# Refining a minibinder against ribosomal protein bL21

The target is the bacterial large ribosomal subunit protein bL21.

Target sequence: MSYAIIKTGGKQYRVRQGDRLRVEKLAGDVGAEISLDSVLALGGGADLKLGDGLGLVTAKILAHGRGRKIRIWKSKRRKGYEKRQGHRQSYTEIQITALPA

Starting binder: SLEKKIKKIIKKVSNRKDLKGKNYTEFRFLLEDLEEKAEEVKELDEKEQEKMFKKLLKQAKKVQKEAEKRLAKS

This is the structural model for those sequences.
Amino acid sequence: MSYAIIKTGGKQYRVRQGDRLRVEKLAGDVGAEISLDSVLALGGGADLKLGDGLGLVTAKILAHGRGRKIRIWKSKRRKGYEKRQGHRQSYTEIQITALPA
Amino acid sequence: SLEKKIKKIIKKVSNRKDLKGKNYTEFRFLLEDLEEKAEEVKELDEKEQEKMFKKLLKQAKKVQKEAEKRLAKS
């Protein structure tokens, strides 16, 4: 089973064709097909390929959203100021449509 | 044995202190894949085991070389 390791949003993911995953927010409309050019490795097949120039991973944007809201500040010590809202990370859900050959 | 050579390479790469943190995640994926495949090879008959272990050894050496290359630049 072939896979790719991609880097996006400062994080690395091991993906296979058809995989659905949440990544750091990406630009694009839901339904758009995008190309991921930070491919670090291709493996799982007859050969392991590493280095630069490994091609593109194609994905379709399924959704954009934010993670579960997590409150990290104590309201009891506040002086009526809202310095920050809850820390929610924006994400993009994608489906891997193709790996490089 | 070929299996022991593969495991030695995996151990050397995984023990590198400069591979900790976010820069390590890529190599951890690669090392885990090698370990999984090495275990799967044991389920094959002995003729296929030798053939597949030779392929895995080549892959393990590629991972080691890439780890040295990328981390030397940091």

All structures and binding effects described here were computed rather than measured.

## Helices 2 and 3 and the target's strands and loop

The first candidate carried F29->M in binder helix 2, where the phenylalanine lay against the target's strand residues I5, Y13 and R14. Predicted affinity came out flat, and the starting design remained the parent sequence. Methionine kept the target's I5 and Y13 and exchanged R14 for Q12, suggesting that a flexible hydrophobic side chain could cover this surface about as well as the ring.

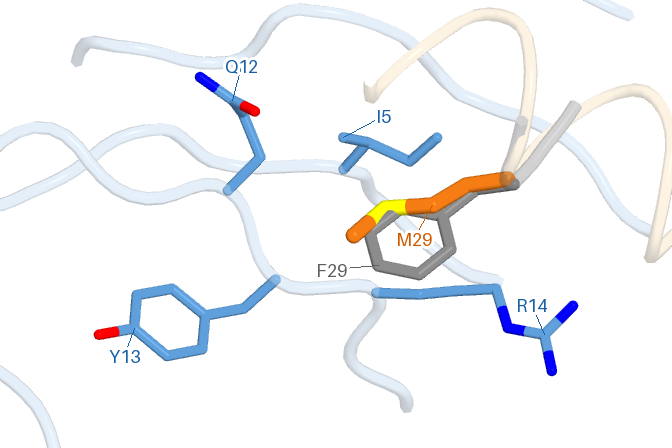
F29->M beside the target's I5, Q12, Y13 and R14, with the old side chain in gray, the new one in orange and target residues in blue. The close-ups each come from a single predicted structure, whose polar contacts are dashed; the text goes by what most predictions agree on, which may be fewer bonds.

Next came V63->A in helix 3, at a valine that only grazed the target's loop residues L48 and L50. This variant gave a predicted loss of affinity and could not be placed reliably on the target. Such light contact hardly explains the loss, though valine may have helped support the binder's own helices.

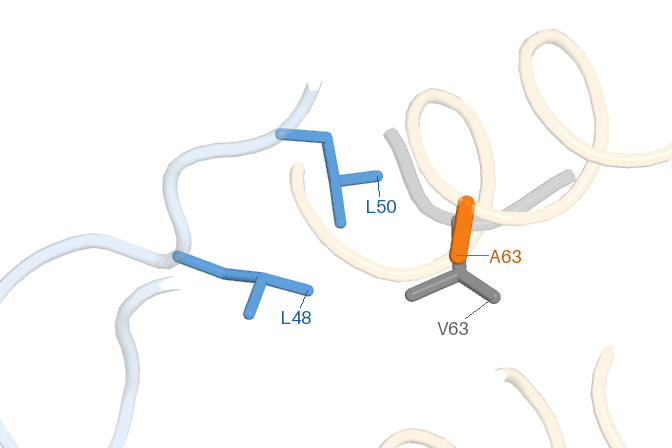
V63->A near the target's L48 and L50.

E26->A removed a helix 2 glutamate that rested on the target's I5 and L40 and made a backbone hydrogen bond with Q12. Engineered into the parent sequence, the mutation roughly preserved predicted binding and was not kept. The docking was uncertain, so this only hinted that glutamate contributed little on that hydrophobic surface.

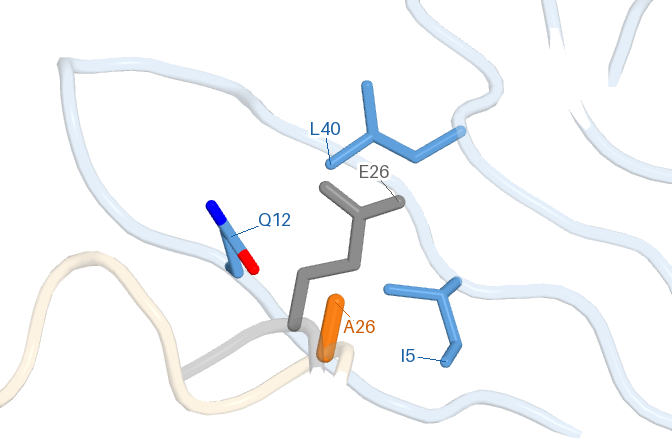
E26->A with the target's I5, Q12 and L40.

D33->S and E66->D were tested together. The binder's D33 touched and hydrogen-bonded to the target's Y3, while E66 in helix 3 leaned on the target's L50. Predicted target engagement was reduced, and no dependable complex emerged. Both replacements were shorter and may have fallen short of their partners, but their effects could not be separated.

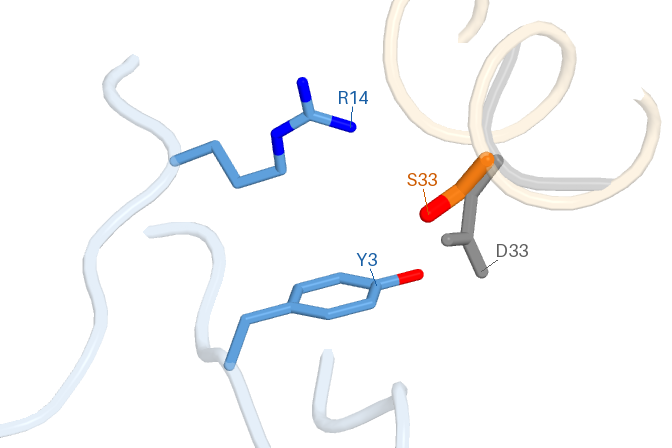
D33->S near the target's Y3 and R14, with the variant laid onto the parent's pose.

Another candidate combined F29->H, at the ring covering the target's I5, Y13 and R14, with V63->A beside its loop leucines. According to the prediction, the pair made the binder worse at holding the target, and its position was uncertain. V63->A had already been unfavorable alone, so this said little about histidine.

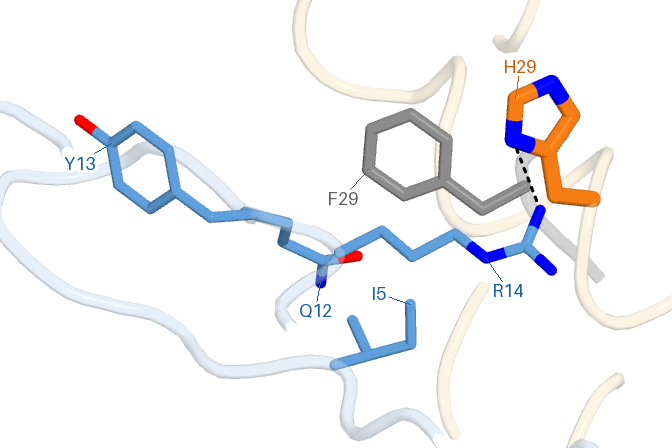
F29->H with the target's I5, Q12, Y13 and R14.

K22->D and E26->F changed the early part of helix 2, where the lysine brushed the target's Q12 and the glutamate sat on its I5 and L40. Predicted affinity rose sharply, and this candidate became the parent sequence.

The binder's D22 formed a salt bridge with the target's K7 and a backbone hydrogen bond with Q12, while F26 covered the target's I5, L40 and A41. Further along, binder F29 gained a backbone hydrogen bond with target R14, and binder E36 formed salt bridges with target R14 and R16, although D33 lost its hydrogen bond to target Y3. An acid near a lysine and a ring on a hydrophobic patch both made chemical sense, but neither could claim the gain alone.

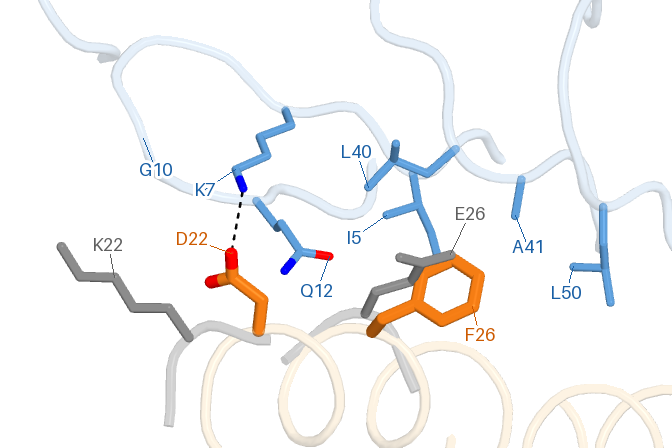
K22->D and E26->F among the target's I5, K7, Q12, L40 and A41.

## Around the rim of the interface

Q59->K and E66->L both lay in helix 3. Q59 touched the target's L48 and hydrogen-bonded to the backbone of its G45 and A46, and E66 rested against its L50. Predicted affinity went down, and the pair was dropped. K59 kept the bond to target G45 and lay along D47 and L48, while L66 still met target L50. Elsewhere, binder L30 lost target L50 and binder K37 lost target G44, so the fit against the loop may have suffered.

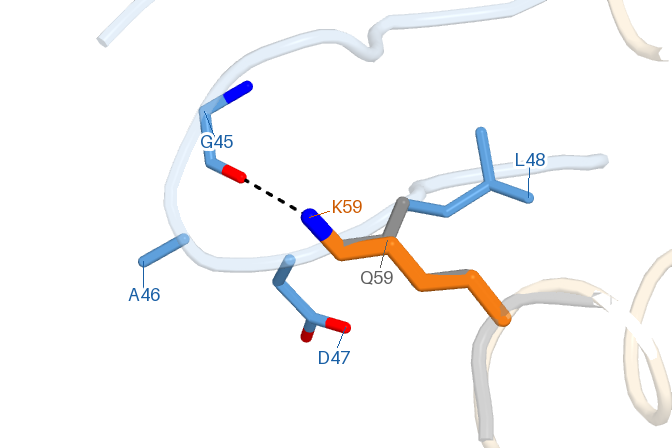
Q59->K against the target's G45, A46, D47 and L48.

T25->S took a methyl group from a helix 2 threonine that touched the target's Q12. The variant showed a predicted affinity loss. Serine scarcely reached Q12, and the binder also lost the F29 backbone bond to target R14 and the E36 salt bridges to target R14 and R16. The threonine may have helped seat the helix along the strand.

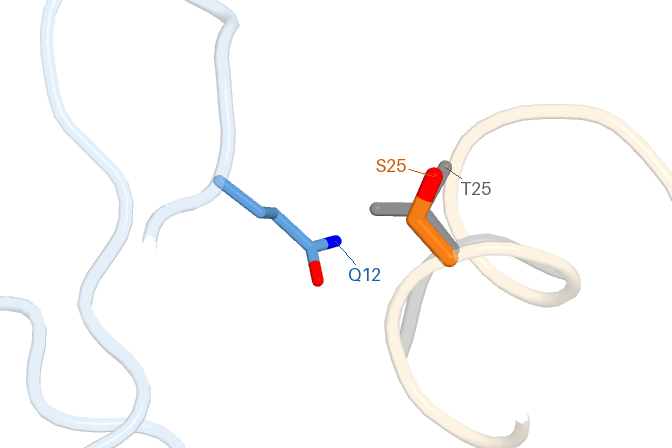
T25->S next to the target's Q12.

F26->N replaced the ring on the target's I5, L40 and A41, and the accompanying D33->E lengthened the acid against its Y3. Engineered into the parent sequence, these mutations greatly loosened predicted binding and left no reliable pose. Trading a large hydrophobic ring for a small polar amide was a plausible cause, though D33->E may have shared the blame.

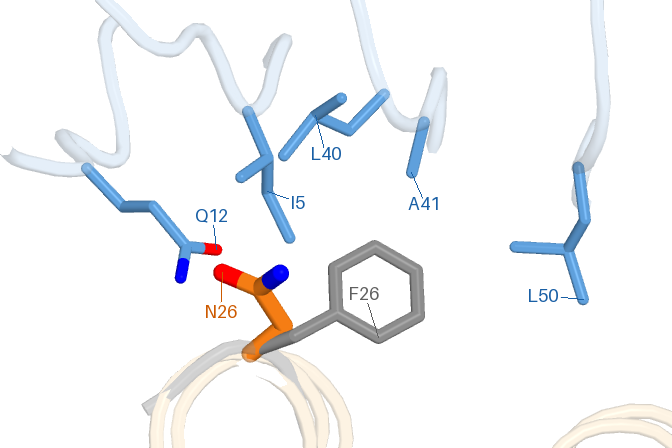
F26->N near the target's I5, L40 and A41, with the variant laid onto the parent's pose.

E36->I removed the helix 2 acid that paired with the target's R14 and R16. Predicted target engagement was comparable to that of the parent sequence, which stayed in place. Isoleucine found no lasting partner, but the binder's E32 picked up a salt bridge to target R14 and perhaps compensated.

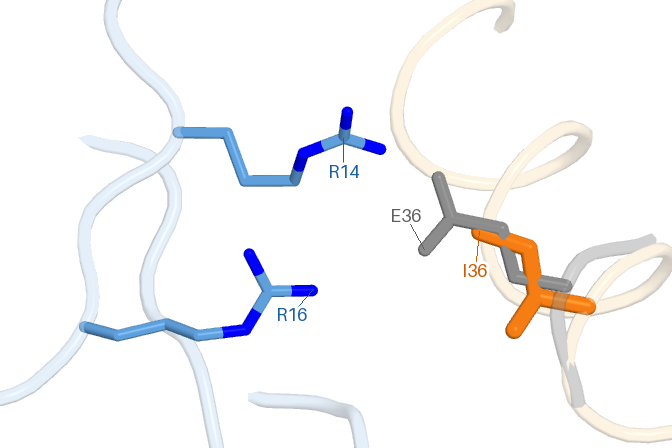
E36->I near the target's R14 and R16.

D22->A tested the aspartate that paired with the target's K7 and made a backbone hydrogen bond with its Q12. According to the prediction, this made the binder worse at holding the target. Alanine kept the backbone bond but could not form the salt bridge. The binder's E36 also lost its arginine partners, while D33 regained its hydrogen bond to target Y3. The aspartate side chain therefore appeared useful in this parent, probably through its charge.

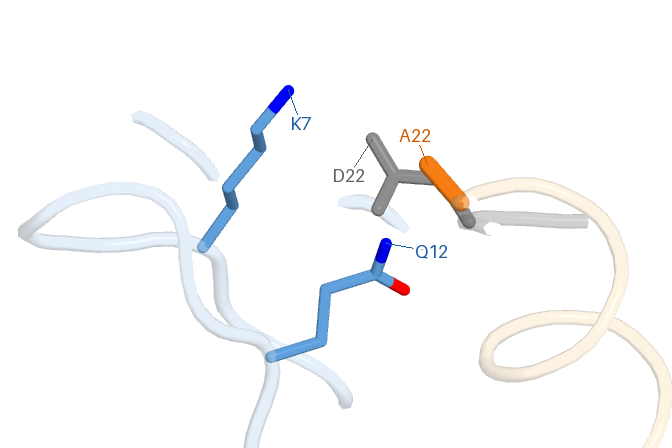
D22->A with the target's K7 and Q12.

E36->D kept the charge facing the target's R14 and R16 but shortened its reach. Predicted affinity stayed level, and the mutation was not adopted. Aspartate made no persistent contact with the target. Together with the isoleucine result, this suggested that these salt bridges added little, as is common for charge pairs exposed to water.

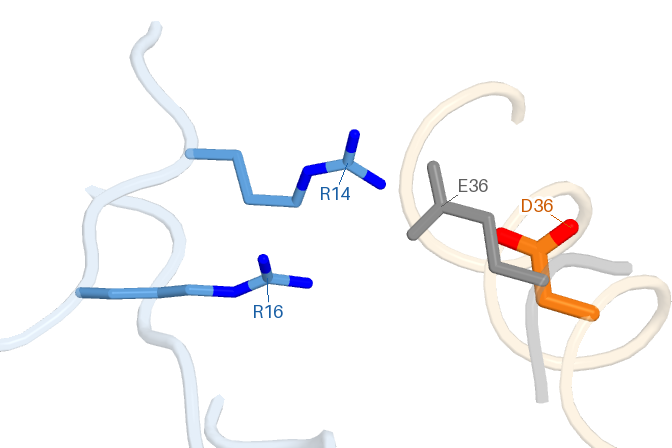
E36->D near the target's R14 and R16.

## The middle of helix 2 and the loop-facing side of helix 3

F29->H was next paired with K62->S. In this parent, F29 spanned the target's I5, Q12, Y13 and R14, and K62 in helix 3 hydrogen-bonded to the backbone of its L48. The variant gave a predicted loss of affinity. Histidine retained the target's I5 and R14 but let go of Q12 and Y13, while serine lost the L48 bond and only skimmed target L50. Either the smaller, more polar ring or the missing loop bond could have been responsible.

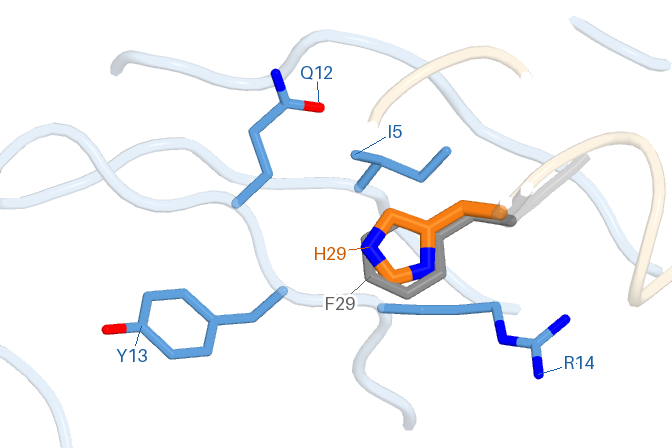
F29->H against the target's I5, Q12, Y13 and R14.

F29->Y added a hydroxyl to that same ring, while L30->E replaced its neighbor, a leucine nestled among the target's Y3, I5 and L50. Engineered into the parent sequence, the pair severely weakened predicted binding, and the binder could not be placed with confidence. Burying a charge among hydrophobic groups is costly, which made L30->E the likelier cause, but tyrosine was not tested alone.

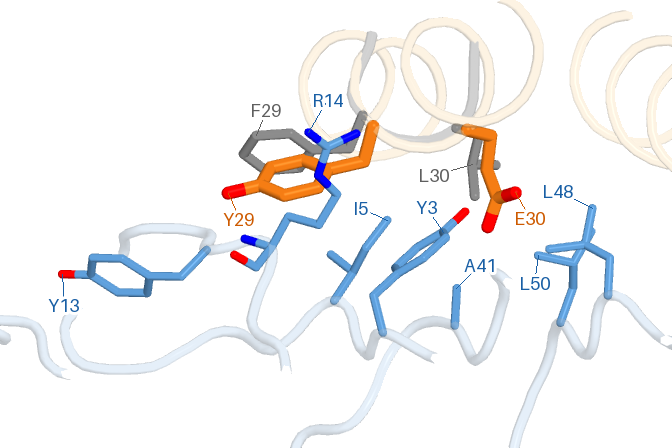
F29->Y and L30->E near the target's Y3, I5, Y13, R14 and L50, with the variant laid onto the parent's pose.

T25->H and F29->Q altered the threonine on the target's Q12 and the ring spanning its I5 and Q12 through R14. Predicted target engagement was reduced relative to the parent sequence. H25 made only glancing contact with target Q12. Q29 still touched target I5 and hydrogen-bonded to Q12 and the backbone of R14, but no longer covered Y13. The new polar bonds apparently did not make up for the packing lost across both positions.

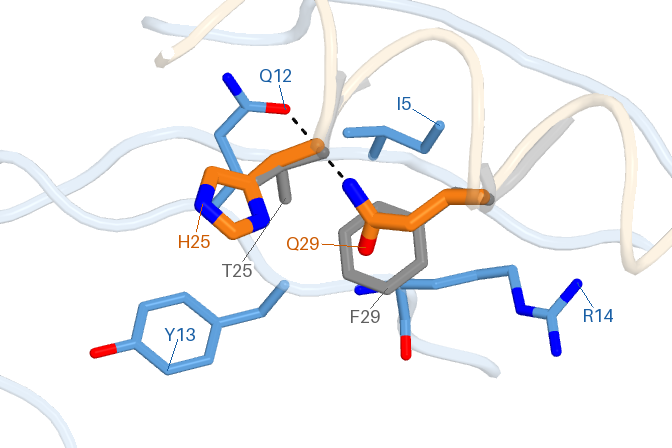
T25->H and F29->Q with the target's I5, Q12, Y13 and R14.

L30->S and E32->S shortened the leucine against the target's Y3, I5 and L50 and a glutamate only lightly touching its R14. According to the prediction, they made the binder far worse at holding the target, with no trustworthy pose. Leucine had much more contact to lose, so this second polar replacement again pointed to position 30, without isolating it.

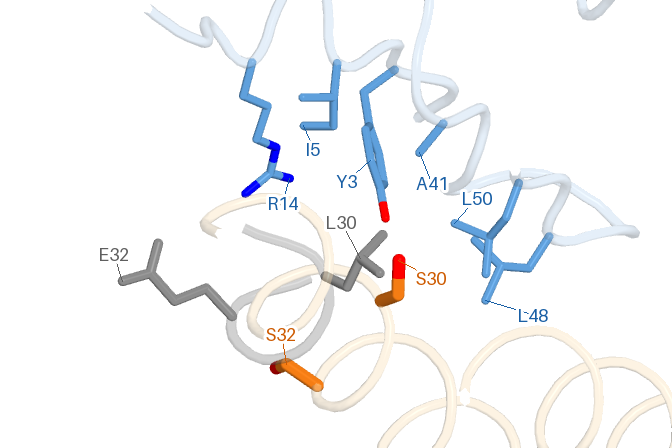
L30->S and E32->S near the target's Y3, I5, R14 and L50.

Q59->K was then tested alone, at the glutamine that touched the target's L48 and bonded to the backbone of its G45 and A46. Predicted affinity was essentially unchanged, and the parent sequence stood. As before, lysine kept the bond to target G45 and lay along D47 and L48, and binder K37 lost target G44. The earlier double mutant's loss therefore probably came from E66->L or from the combination.

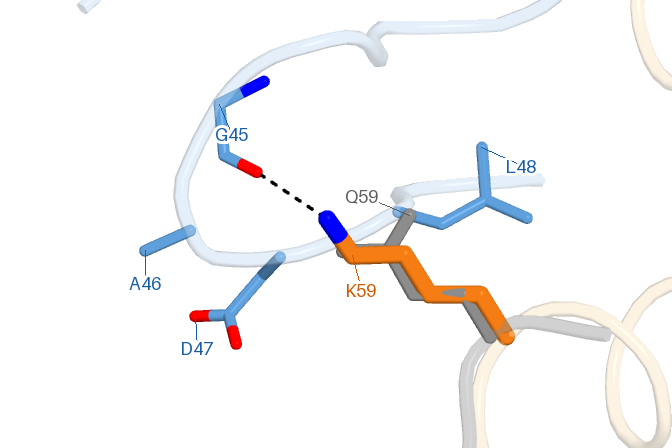
Q59->K beside the target's G45, A46, D47 and L48.

Q59->A cut back the same loop-binding glutamine, alongside E40->I at a helix 2 position with no regular target partner. This variant reached predicted parity and was not carried forward. I40 also stayed clear of the target, and A59 gave up the hydrogen bonds and just grazed target L48. Binder L30 lost target L50 as well. Unless the two mutations offset each other, the glutamine's bonds were dispensable.

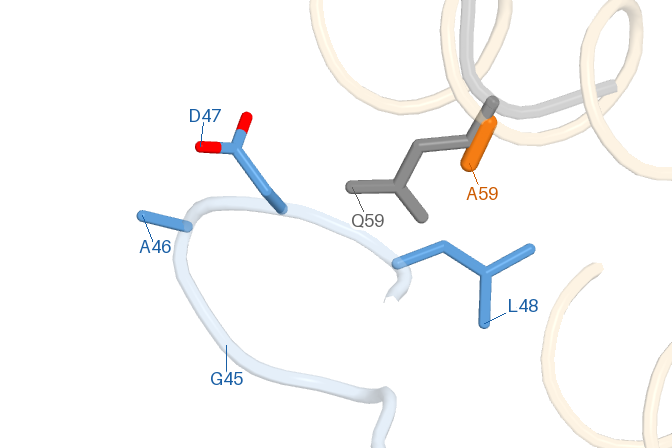
Q59->A near the target's G45, A46, D47 and L48.

F29->W enlarged the ring that covered the target's I5, Q12, Y13 and R14 at a position with a backbone hydrogen bond to R14. Engineered into the parent sequence, the mutation tightened predicted binding and was kept.

Tryptophan covered the same residues without that bond, and its broader surface probably packed against them more fully. Nearby, binder E32 paired with target R14, D33 hydrogen-bonded to target Y3, and D22 settled against target Q12. The binder gave up the D22 salt bridge to target K7, the T25 contact with target Q12 and the L30 contact with target I5, so the gain came with a modest rearrangement.

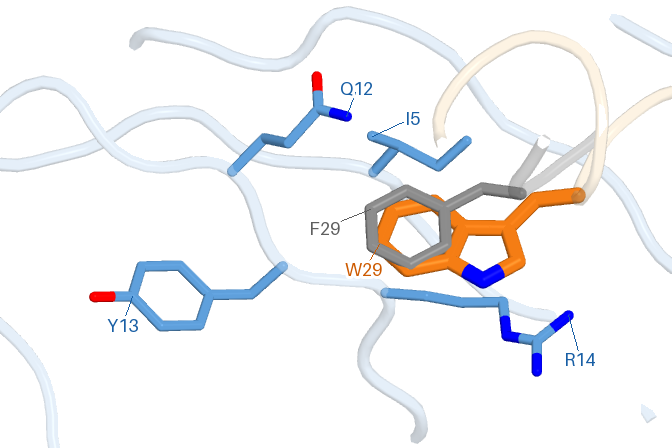
F29->W against the target's I5, Q12, Y13 and R14.

## The whole interface

The best design carried K22->D, E26->F and F29->W. It was predicted to bind far better than the starting binder, with a confidently modelled interface.

Final binder: SLEKKIKKIIKKVSNRKDLKGDNYTFFRWLLEDLEEKAEEVKELDEKEQEKMFKKLLKQAKKVQKEAEKRLAKS

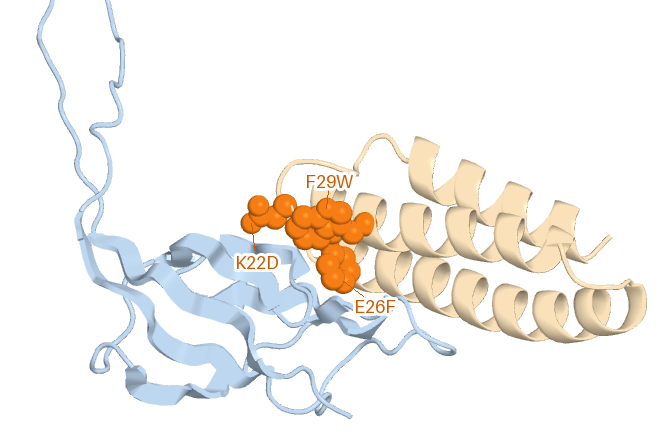
The final complex, with the target in pale blue, the binder in pale orange and the side chains that differ from the start as orange spheres.

The predictions favored a hydrophobic center on binder helix 2. They preferred phenylalanine at 26 over the target's I5, L40 and A41, tryptophan at 29 across its I5 and Q12 through R14, and leucine at 30 against its L50. Candidates with newly introduced polar or charged residues at these positions all fared worse, although each carried a second mutation.

Around that center, the predictions favored aspartate over alanine at binder position 22, threonine over serine at 25, and valine over alanine at 63, even though the final contacts did not fully explain these preferences. On evidence from paired mutations only, they also supported keeping D33 by the target's Y3, K62 by its D47 and L48, and E66 by its L50. Binder positions 36, 40 and 59 tolerated the replacements tried. Overall, the predictions favored covering the target's strands with large aromatic side chains, keeping the supporting residues intact, and avoiding any trade of that packing for polar contacts.